Scientist: An aspartate sits on a helix at this site, near lysines and aromatic rings. The target is a bacterial restriction endonuclease type IV Mrr domain-containing protein, and the binder a nanobody, both numbered sequentially.

Target: MRIPMLTENDVIKFVCKQLEKEGFEISQQLNTSQVGIDIIAQSKSGSQCYVEAKGATSSKFWSSRFEKGFSKSQVKTHIGVALVAAFKVKDTYPEHESIIAIPNNDSHRQMVQSMRGPIKASGIKVWLISNDGRVDKFI

Starting nanobody: QVQLVESGGGLVQAGGSLRLSCAASGSTSPFFLMGWYRQAPGKQRELVAAISISEDTYYADSVKGRFTLSRDNAKNTVYLQMNSLKPEDTAVYYCNVYSTEQYWGQGTQVTVSS

Folding the sequences together gives this model.
């Protein structure tokens, strides 16, 4: 039996739970059918987090029938789209947090790791999300 | 330690309804996946329905339109509403949850008489 993989909506749900645990209030949480920034949250001090999330699979179910994760090419495309969104956030809201949230697996981790220096220099954060909801603030 | 407590099984006539519940204890986080499997005598255990943390659902073709799965993350509990029950639904129903490991309930018997 293959290990289930997070969809984008699963990543969004876990990120929102982590932000609430850190004292943020969620002001926006979009699903995959909505246009806009996936998550917007505010701290008590008034700083804001803007999060773009990506999943490991488009499969919505535990069933082995929908078991295949994204290819390396798809992961590259998804992270590229997330970076465009994250850069636009930094251009529009330079004093607020711009975060990319992605599954904690080899393909996603390796892709962002290959660009770690430029991503960090841009002020963009990268969070890795595990199946138990644990968040690793990777960059 | 994660422990699963199932309830709601029993004997019902064809066309009737039952509601299964499974409460998980011993975890501080909601589970990524929660769901129900079933096993009839002489058959392999099969997935009946599953629901993710984002509340995406899966149903086996044999139960679509008759069974409804939901979860309450505050209570770490998953529910299976079974309507229009058929004798073919007779089985032991097992709660299953997953995060980094799988956990199984002890099973609850559902018997549908004609």
């Amino acid at each position: 039996m293959r290990i289930p993989m997070l969809t984008e909506n699963d990543v969004i749900k876990f990120v929102c739970k982590q932000l609430e645990k850190e004292g943020f209030e969620i002001s926006q949480q979009l699903n995959t059918s909505q246009v806009g920034i996936d998550i917007i949250a505010q701290s008590k001090s008034g700083s804001q987090c803007y999060v773009e999330a990506k999943g490991a699979t488009s499969s919505k179910f535990w069933s082995s029938r929908f078991e295949k994760g994204f290819s390396k090419s798809q992961v590259k495309t998804h992270i590229g789209v997330a970076l465009v969104a994250a850069f636009k956030v930094k251009d529009t809201y330079p004093e607020h947090e711009s975060i990319i949230a992605i599954p904690n697996n080899d393909s996603h981790r390796q892709m962002v790791q290959s660009m770690r220096g430029p991503i960090k220099a841009s002020g963009i954060k990268v969070w890795l999300i595990s199946n138990d909801g644990r968040v690793d603030k990777f960059i | 330690q994660v422990q699963l407590v199932e309830s709601g099984g029993g004997l019902v006539q064809a066309g009737g309804s039952l509601r299964l519940s499974c409460a998980a204890s011993g975890s501080t986080s909601p589970f990524f996946l929660m769901g129900w499997y079933r096993q009839a005598p002489g058959k392999q255990r099969e997935l009946v329905a599953a629901i993710s943390i984002s509340e995406d659902t899966y149903y086996a073709d044999s139960v679509k339109g008759r069974f409804t799965l939901s979860r309450d993350n505050a209570k770490n509990t998953v529910y299976l509403q079974m309507n229009s029950l058929k004798p073919e639904d007779t089985a032991v129903y097992y709660c299953n949850v997953y995060s980094t490991e799988q956990y199984w309930g002890q099973g609850t018997q559902v018997t549908v008489s004609s």

Colleague: That aspartate is the target's D10. Every structure and outcome here is computed, with no experimental confirmation. The best design so far serves as the template.

Scientist: Is the binder variant S54F with Y98R a gain or a loss?

Colleague: A large predicted loss, with no reliable pose. In CDR2, S54 hydrogen-bonds to target D10; in CDR3, Y98 rests on target P4. Phenylalanine cannot make that bond, and arginine may suit proline poorly.

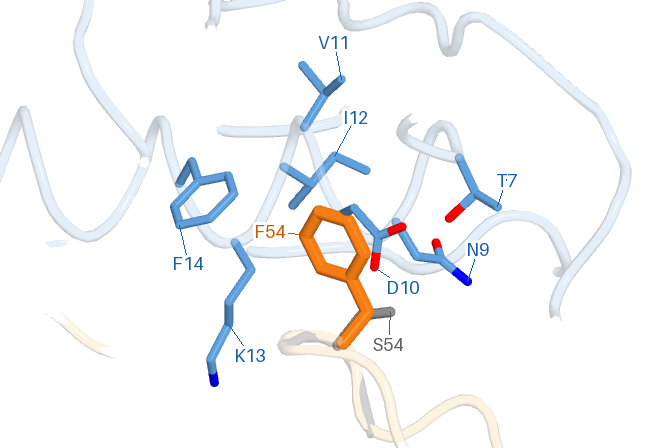
S54F overlaid on the earlier pose near N9, D10 and K13, with old side chain gray, new orange and target residues blue. Only one of the repeated predictions is pictured each time, with dashes for its possible hydrogen bonds; some don't hold up in repeat predictions, and the text doesn't count them.

Scientist: Does I53V with Y98W strengthen binding?

Colleague: Yes, stronger binding is predicted, so this becomes the template. Valine keeps the target's D10, K13 and F14 but releases K17. Tryptophan reaches target M1 as well as P4, plausibly covering more nonpolar surface, though either edit could be responsible.

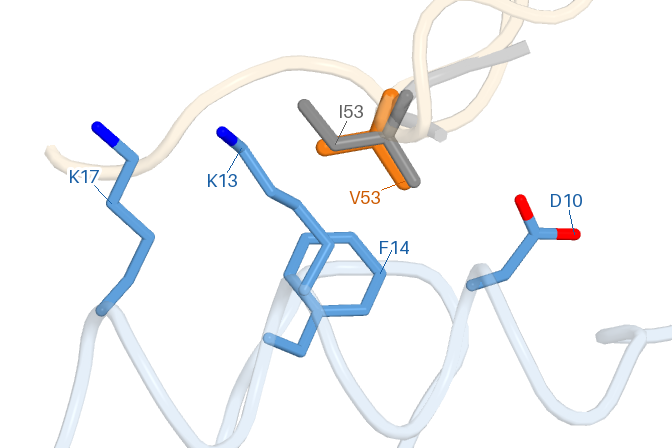
I53V beside D10, K13, F14 and K17.

Scientist: Would S54G with Y58W bind better or worse?

Colleague: Better, by prediction, and both carry forward. Glycine bonds to target D10 through its backbone, while CDR2's W58 adds target F61 to W62, an aromatic patch suiting a larger ring. Binder L33 gains target R65, and binder D56 trades its K60 salt bridge for hydrogen bonds to T7 and N9.

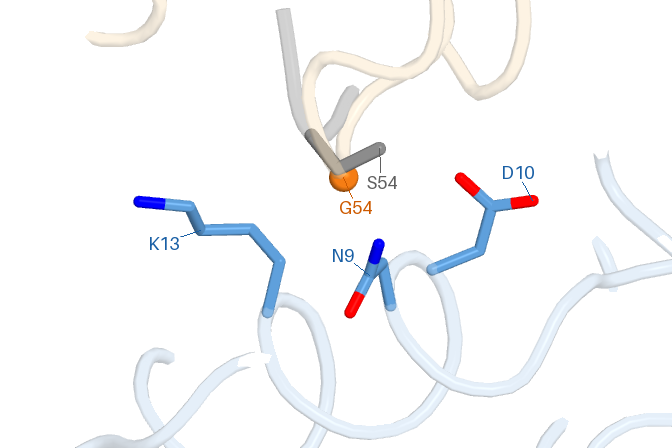
S54G beside N9, D10 and K13.

Scientist: Does S52N with D56N make the binder stick better?

Colleague: No, modelled binding is far worse, without a dependable pose. The template's S52 hydrogen-bonds to target D10 and R65, and D56 forms a salt bridge with R65. Removing that charge or enlarging the serine may disrupt the network.

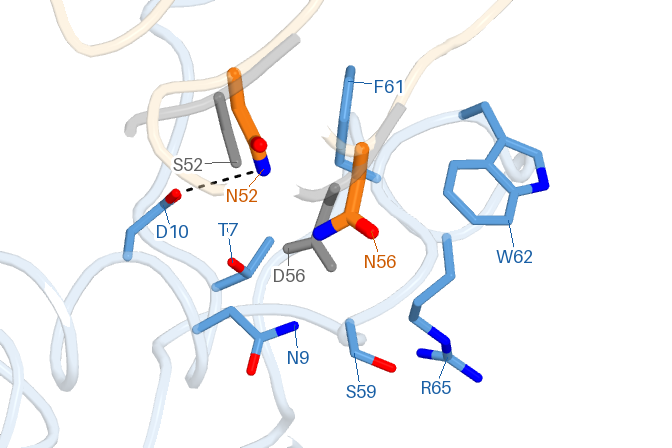
S52N and D56N near T7, N9, D10 and R65.

Scientist: S29G with D56V: gain or loss?

Colleague: A predicted loss. In CDR1, glycine gives up serine's hydrogen bond to the target's D132 backbone. Valine touches target T7, N9 and S59, but offers neither aspartate's hydrogen bonds nor its charge.

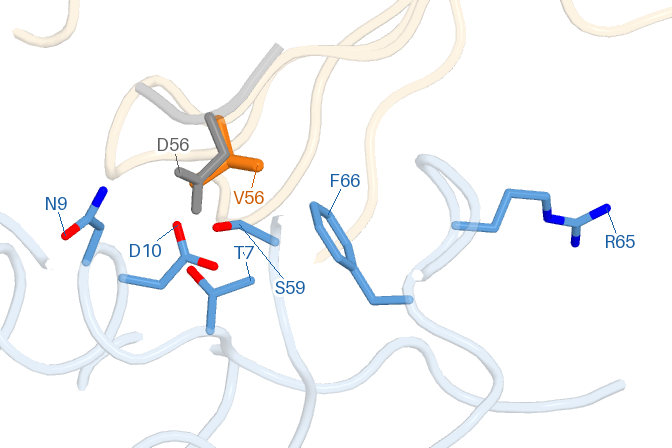
D56V near T7, N9, S59 and R65.

Scientist: Does S29F with W98I bring stronger binding?

Colleague: No, predicted binding weakens greatly, and the pose is uncertain. Phenylalanine lacks serine's hydroxyl for the D132 bond, and isoleucine may be too small to span target M1, P4 and F66 as tryptophan does.

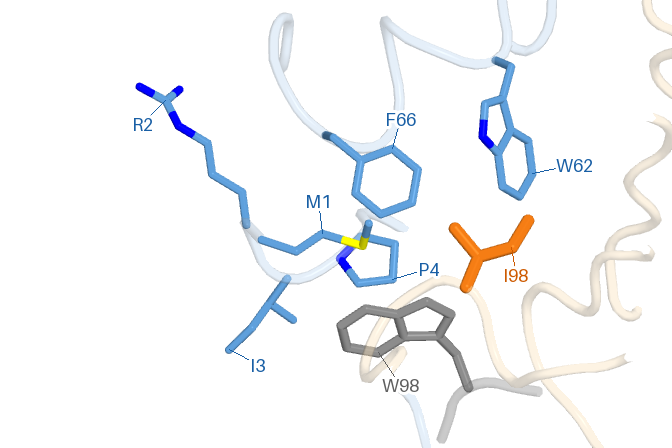
W98I overlaid on the earlier pose near M1, P4 and F66.

Scientist: Is V53A with S99P better or worse?

Colleague: Far worse, as modelled. Alanine keeps target F14 but loses D10 and K13, suggesting too little bulk. Proline drops CDR3's faint contact with target N131 and D132 and may distort the loop. Binder P30 newly meets F14.

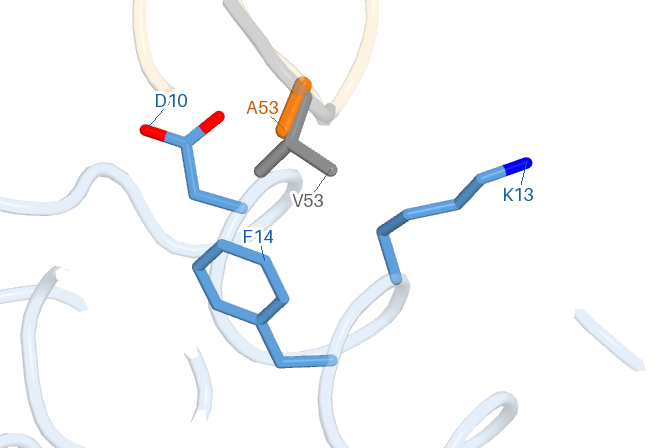
V53A beside D10, K13 and F14.

Scientist: Does P30V with Q102R improve the grip?

Colleague: No, predicted binding stays roughly level, and the template stands. CDR1 position 30 swaps target K17 for F14, while CDR3's arginine lies against M1, which glutamine only grazes. The changes may be minor or may cancel.

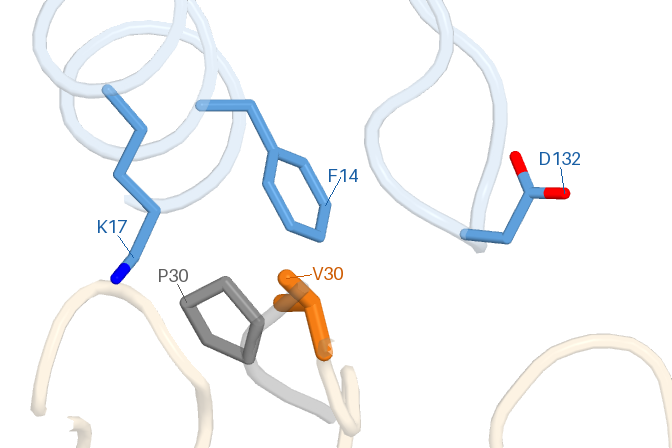
P30V near F14, K17 and D132.

Scientist: Is G54H with D56H a gain or a loss?

Colleague: A large computed loss, leaving no credible pose. A ring may crowd the helix where G54 bonds to target D10, and histidine cannot replace D56's negative charge opposite R65.

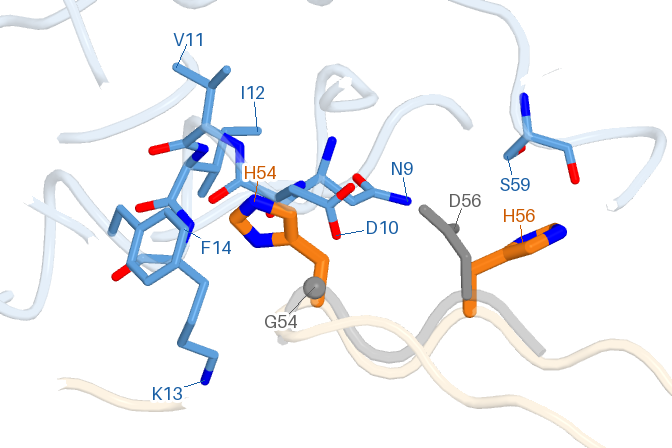
G54H and D56H overlaid on the earlier pose near N9, D10 and K13.

Scientist: Does F32Y with S52A strengthen binding?

Colleague: No, expected binding falls steeply, with no settled pose. CDR1's F32 nestles among target P4, M5, L6, D10 and N131, where an added hydroxyl may not fit. Alanine also removes the hydroxyl bonding to D10 and R65, so the blame is unclear.

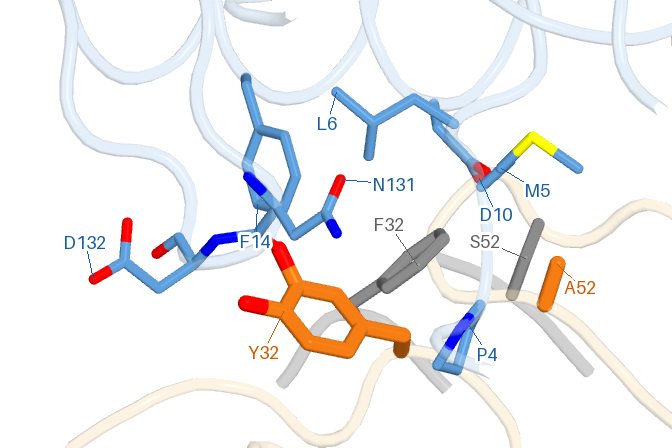
F32Y and S52A near P4, M5, L6, D10 and N131.

Scientist: Would V53K with W98M bind better or worse?

Colleague: Far worse in the prediction, which finds no trustworthy pose. Lysine brings positive charge where valine touches target K13 and F14. Flexible methionine lacks tryptophan's broad face for M1, P4 and F66. Either could hurt.

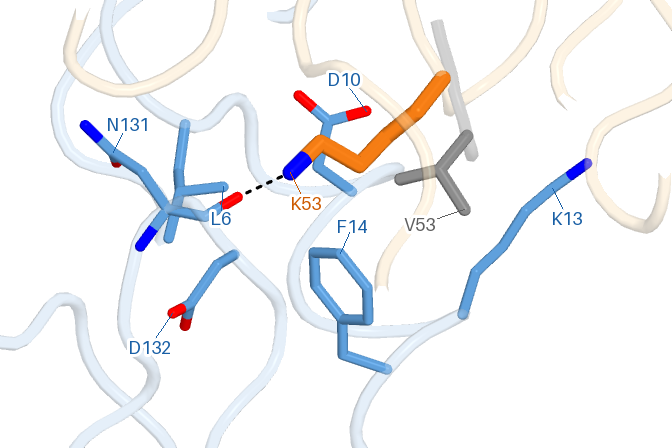
V53K near D10, K13 and F14.

Scientist: Does F32H with L33G help the binder stick?

Colleague: No, predicted binding is much worse and the placement unreliable. Histidine puts a polar ring beside target P4, M5 and L6, while glycine deletes the leucine touching P4, W62 and R65. Both probably erode nonpolar packing.

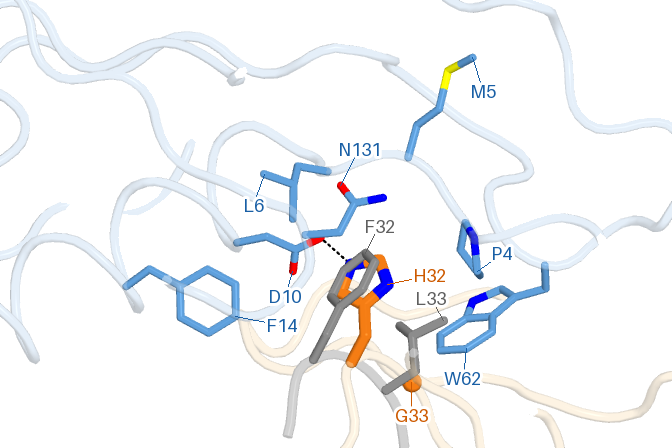
F32H and L33G near P4, M5, L6 and W62.

Scientist: S29W with T100S: gain or loss?

Colleague: A predicted gain, making a new template. Serine 29 bonds to the target's D132 backbone; tryptophan instead bonds to G133's backbone and lies across F14, K17, Q18 and K21. CDR3's S100 only brushes N131 and D132, whereas threonine rests against D132. Tryptophan seems the likelier contributor, though it isn't isolated.

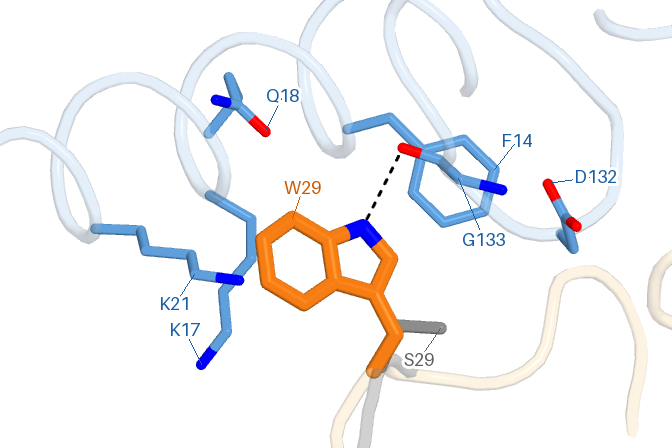
S29W beside F14, K17, Q18, K21 and G133.

Scientist: Does G54I with D56N bring stronger binding?

Colleague: No, computed binding is far weaker, lacking a convincing pose. Branched isoleucine may obstruct the backbone's approach to target D10, and asparagine again removes the charge facing R65.

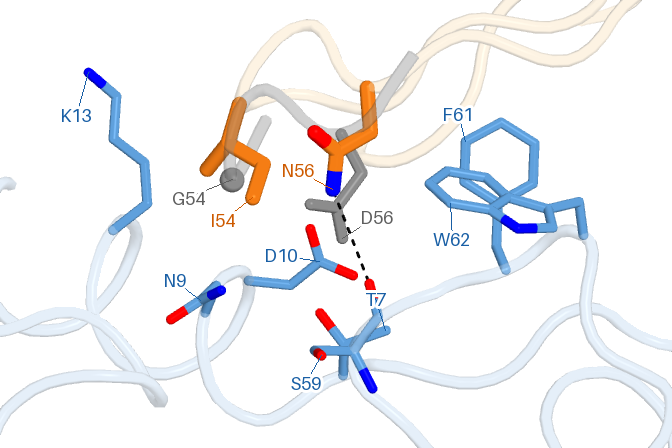
G54I and D56N near N9, D10 and K13.

Scientist: Is P30K with S100H better or worse?

Colleague: Far worse, by prediction. Lysine leaves proline's partner, target K17, and skims N131 and D132; histidine finds no lasting contact. Binder W29 loses F14, Q18 and K21, suggesting that CDR1 shifts.

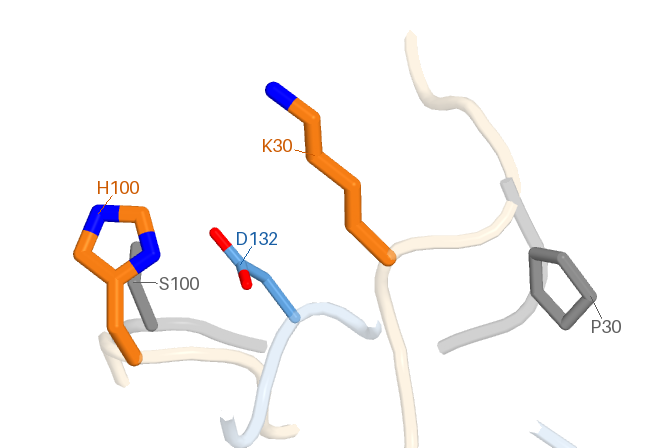
P30K and S100H near D132, with the old binder overlaid on the new pose.

Scientist: Does V53L with G54A improve sticking?

Colleague: No, modelled binding worsens sharply. Leucine retains target K13 and F14, and alanine touches N9 and K13, but both positions lose D10, as does binder S52. Binder W29 loses Q18 and K21, although L33 gains F66. Even slight extra bulk here may displace CDR2.

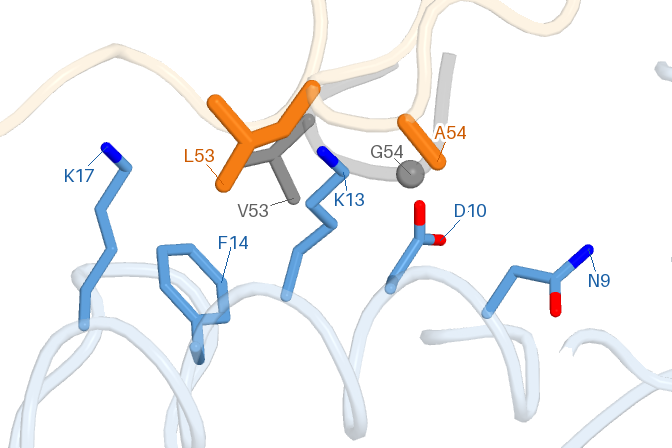
V53L and G54A beside N9, D10, K13 and F14.

Scientist: Is S52R with D56E a gain or a loss?

Colleague: A predicted loss. Arginine forms a salt bridge with target D10 and bonds to M5's backbone, while glutamate bonds to N9 but stays near D10's like charge. Neither retains R65, and binder W98 loses F66, which may outweigh the new bonds.

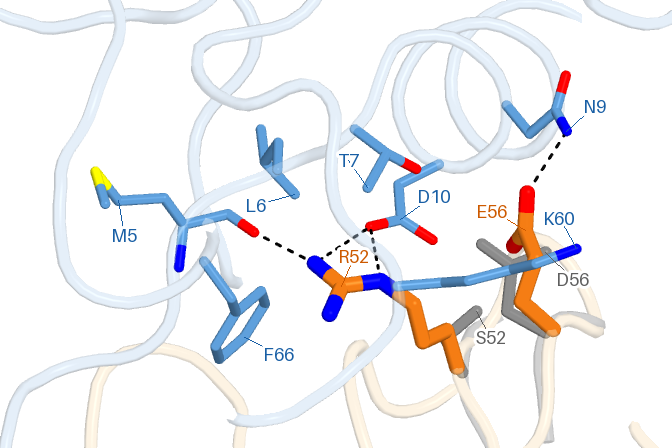
S52R and D56E near M5, N9, D10 and K60.

Scientist: Which design comes out best?

Colleague: The one carrying S29W, I53V, S54G, Y58W, Y98W and T100S. It is predicted to bind far better than the start, with a confidently modelled interface.

Final nanobody: QVQLVESGGGLVQAGGSLRLSCAASGSTWPFFLMGWYRQAPGKQRELVAAISVGEDTWYADSVKGRFTLSRDNAKNTVYLQMNSLKPEDTAVYYCNVWSSEQYWGQGTQVTVSS

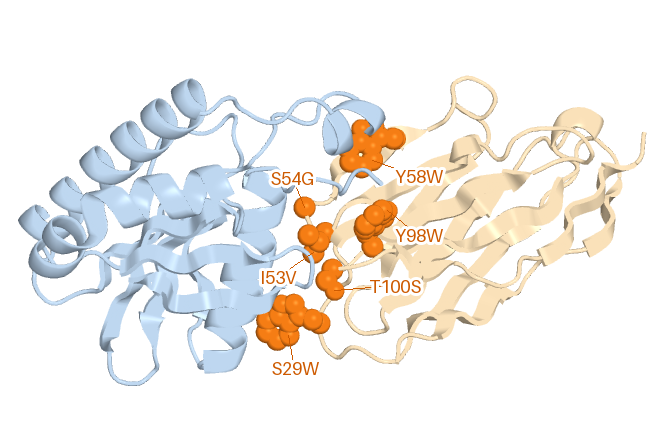
The final complex, target pale blue and binder pale orange, with side chains changed from the start as orange spheres.

Scientist: What does this target want from a binder?

Colleague: The predictions favor a compact CDR2 around target D10: serine at 52, valine at 53, glycine at 54, and aspartate at 56 facing R65. They favor nonpolar F32 and L33 against target P4, and tryptophans at 29, 58 and 98, covering the F14 helix, the F61 and W62 patch, and the N-terminal loop respectively. They disfavor bulk at 52 or 54, losing aspartate at 56, lysine at 30 or 53, and nonaromatic residues at 98. Because every edit comes paired, each single-position preference remains an inference.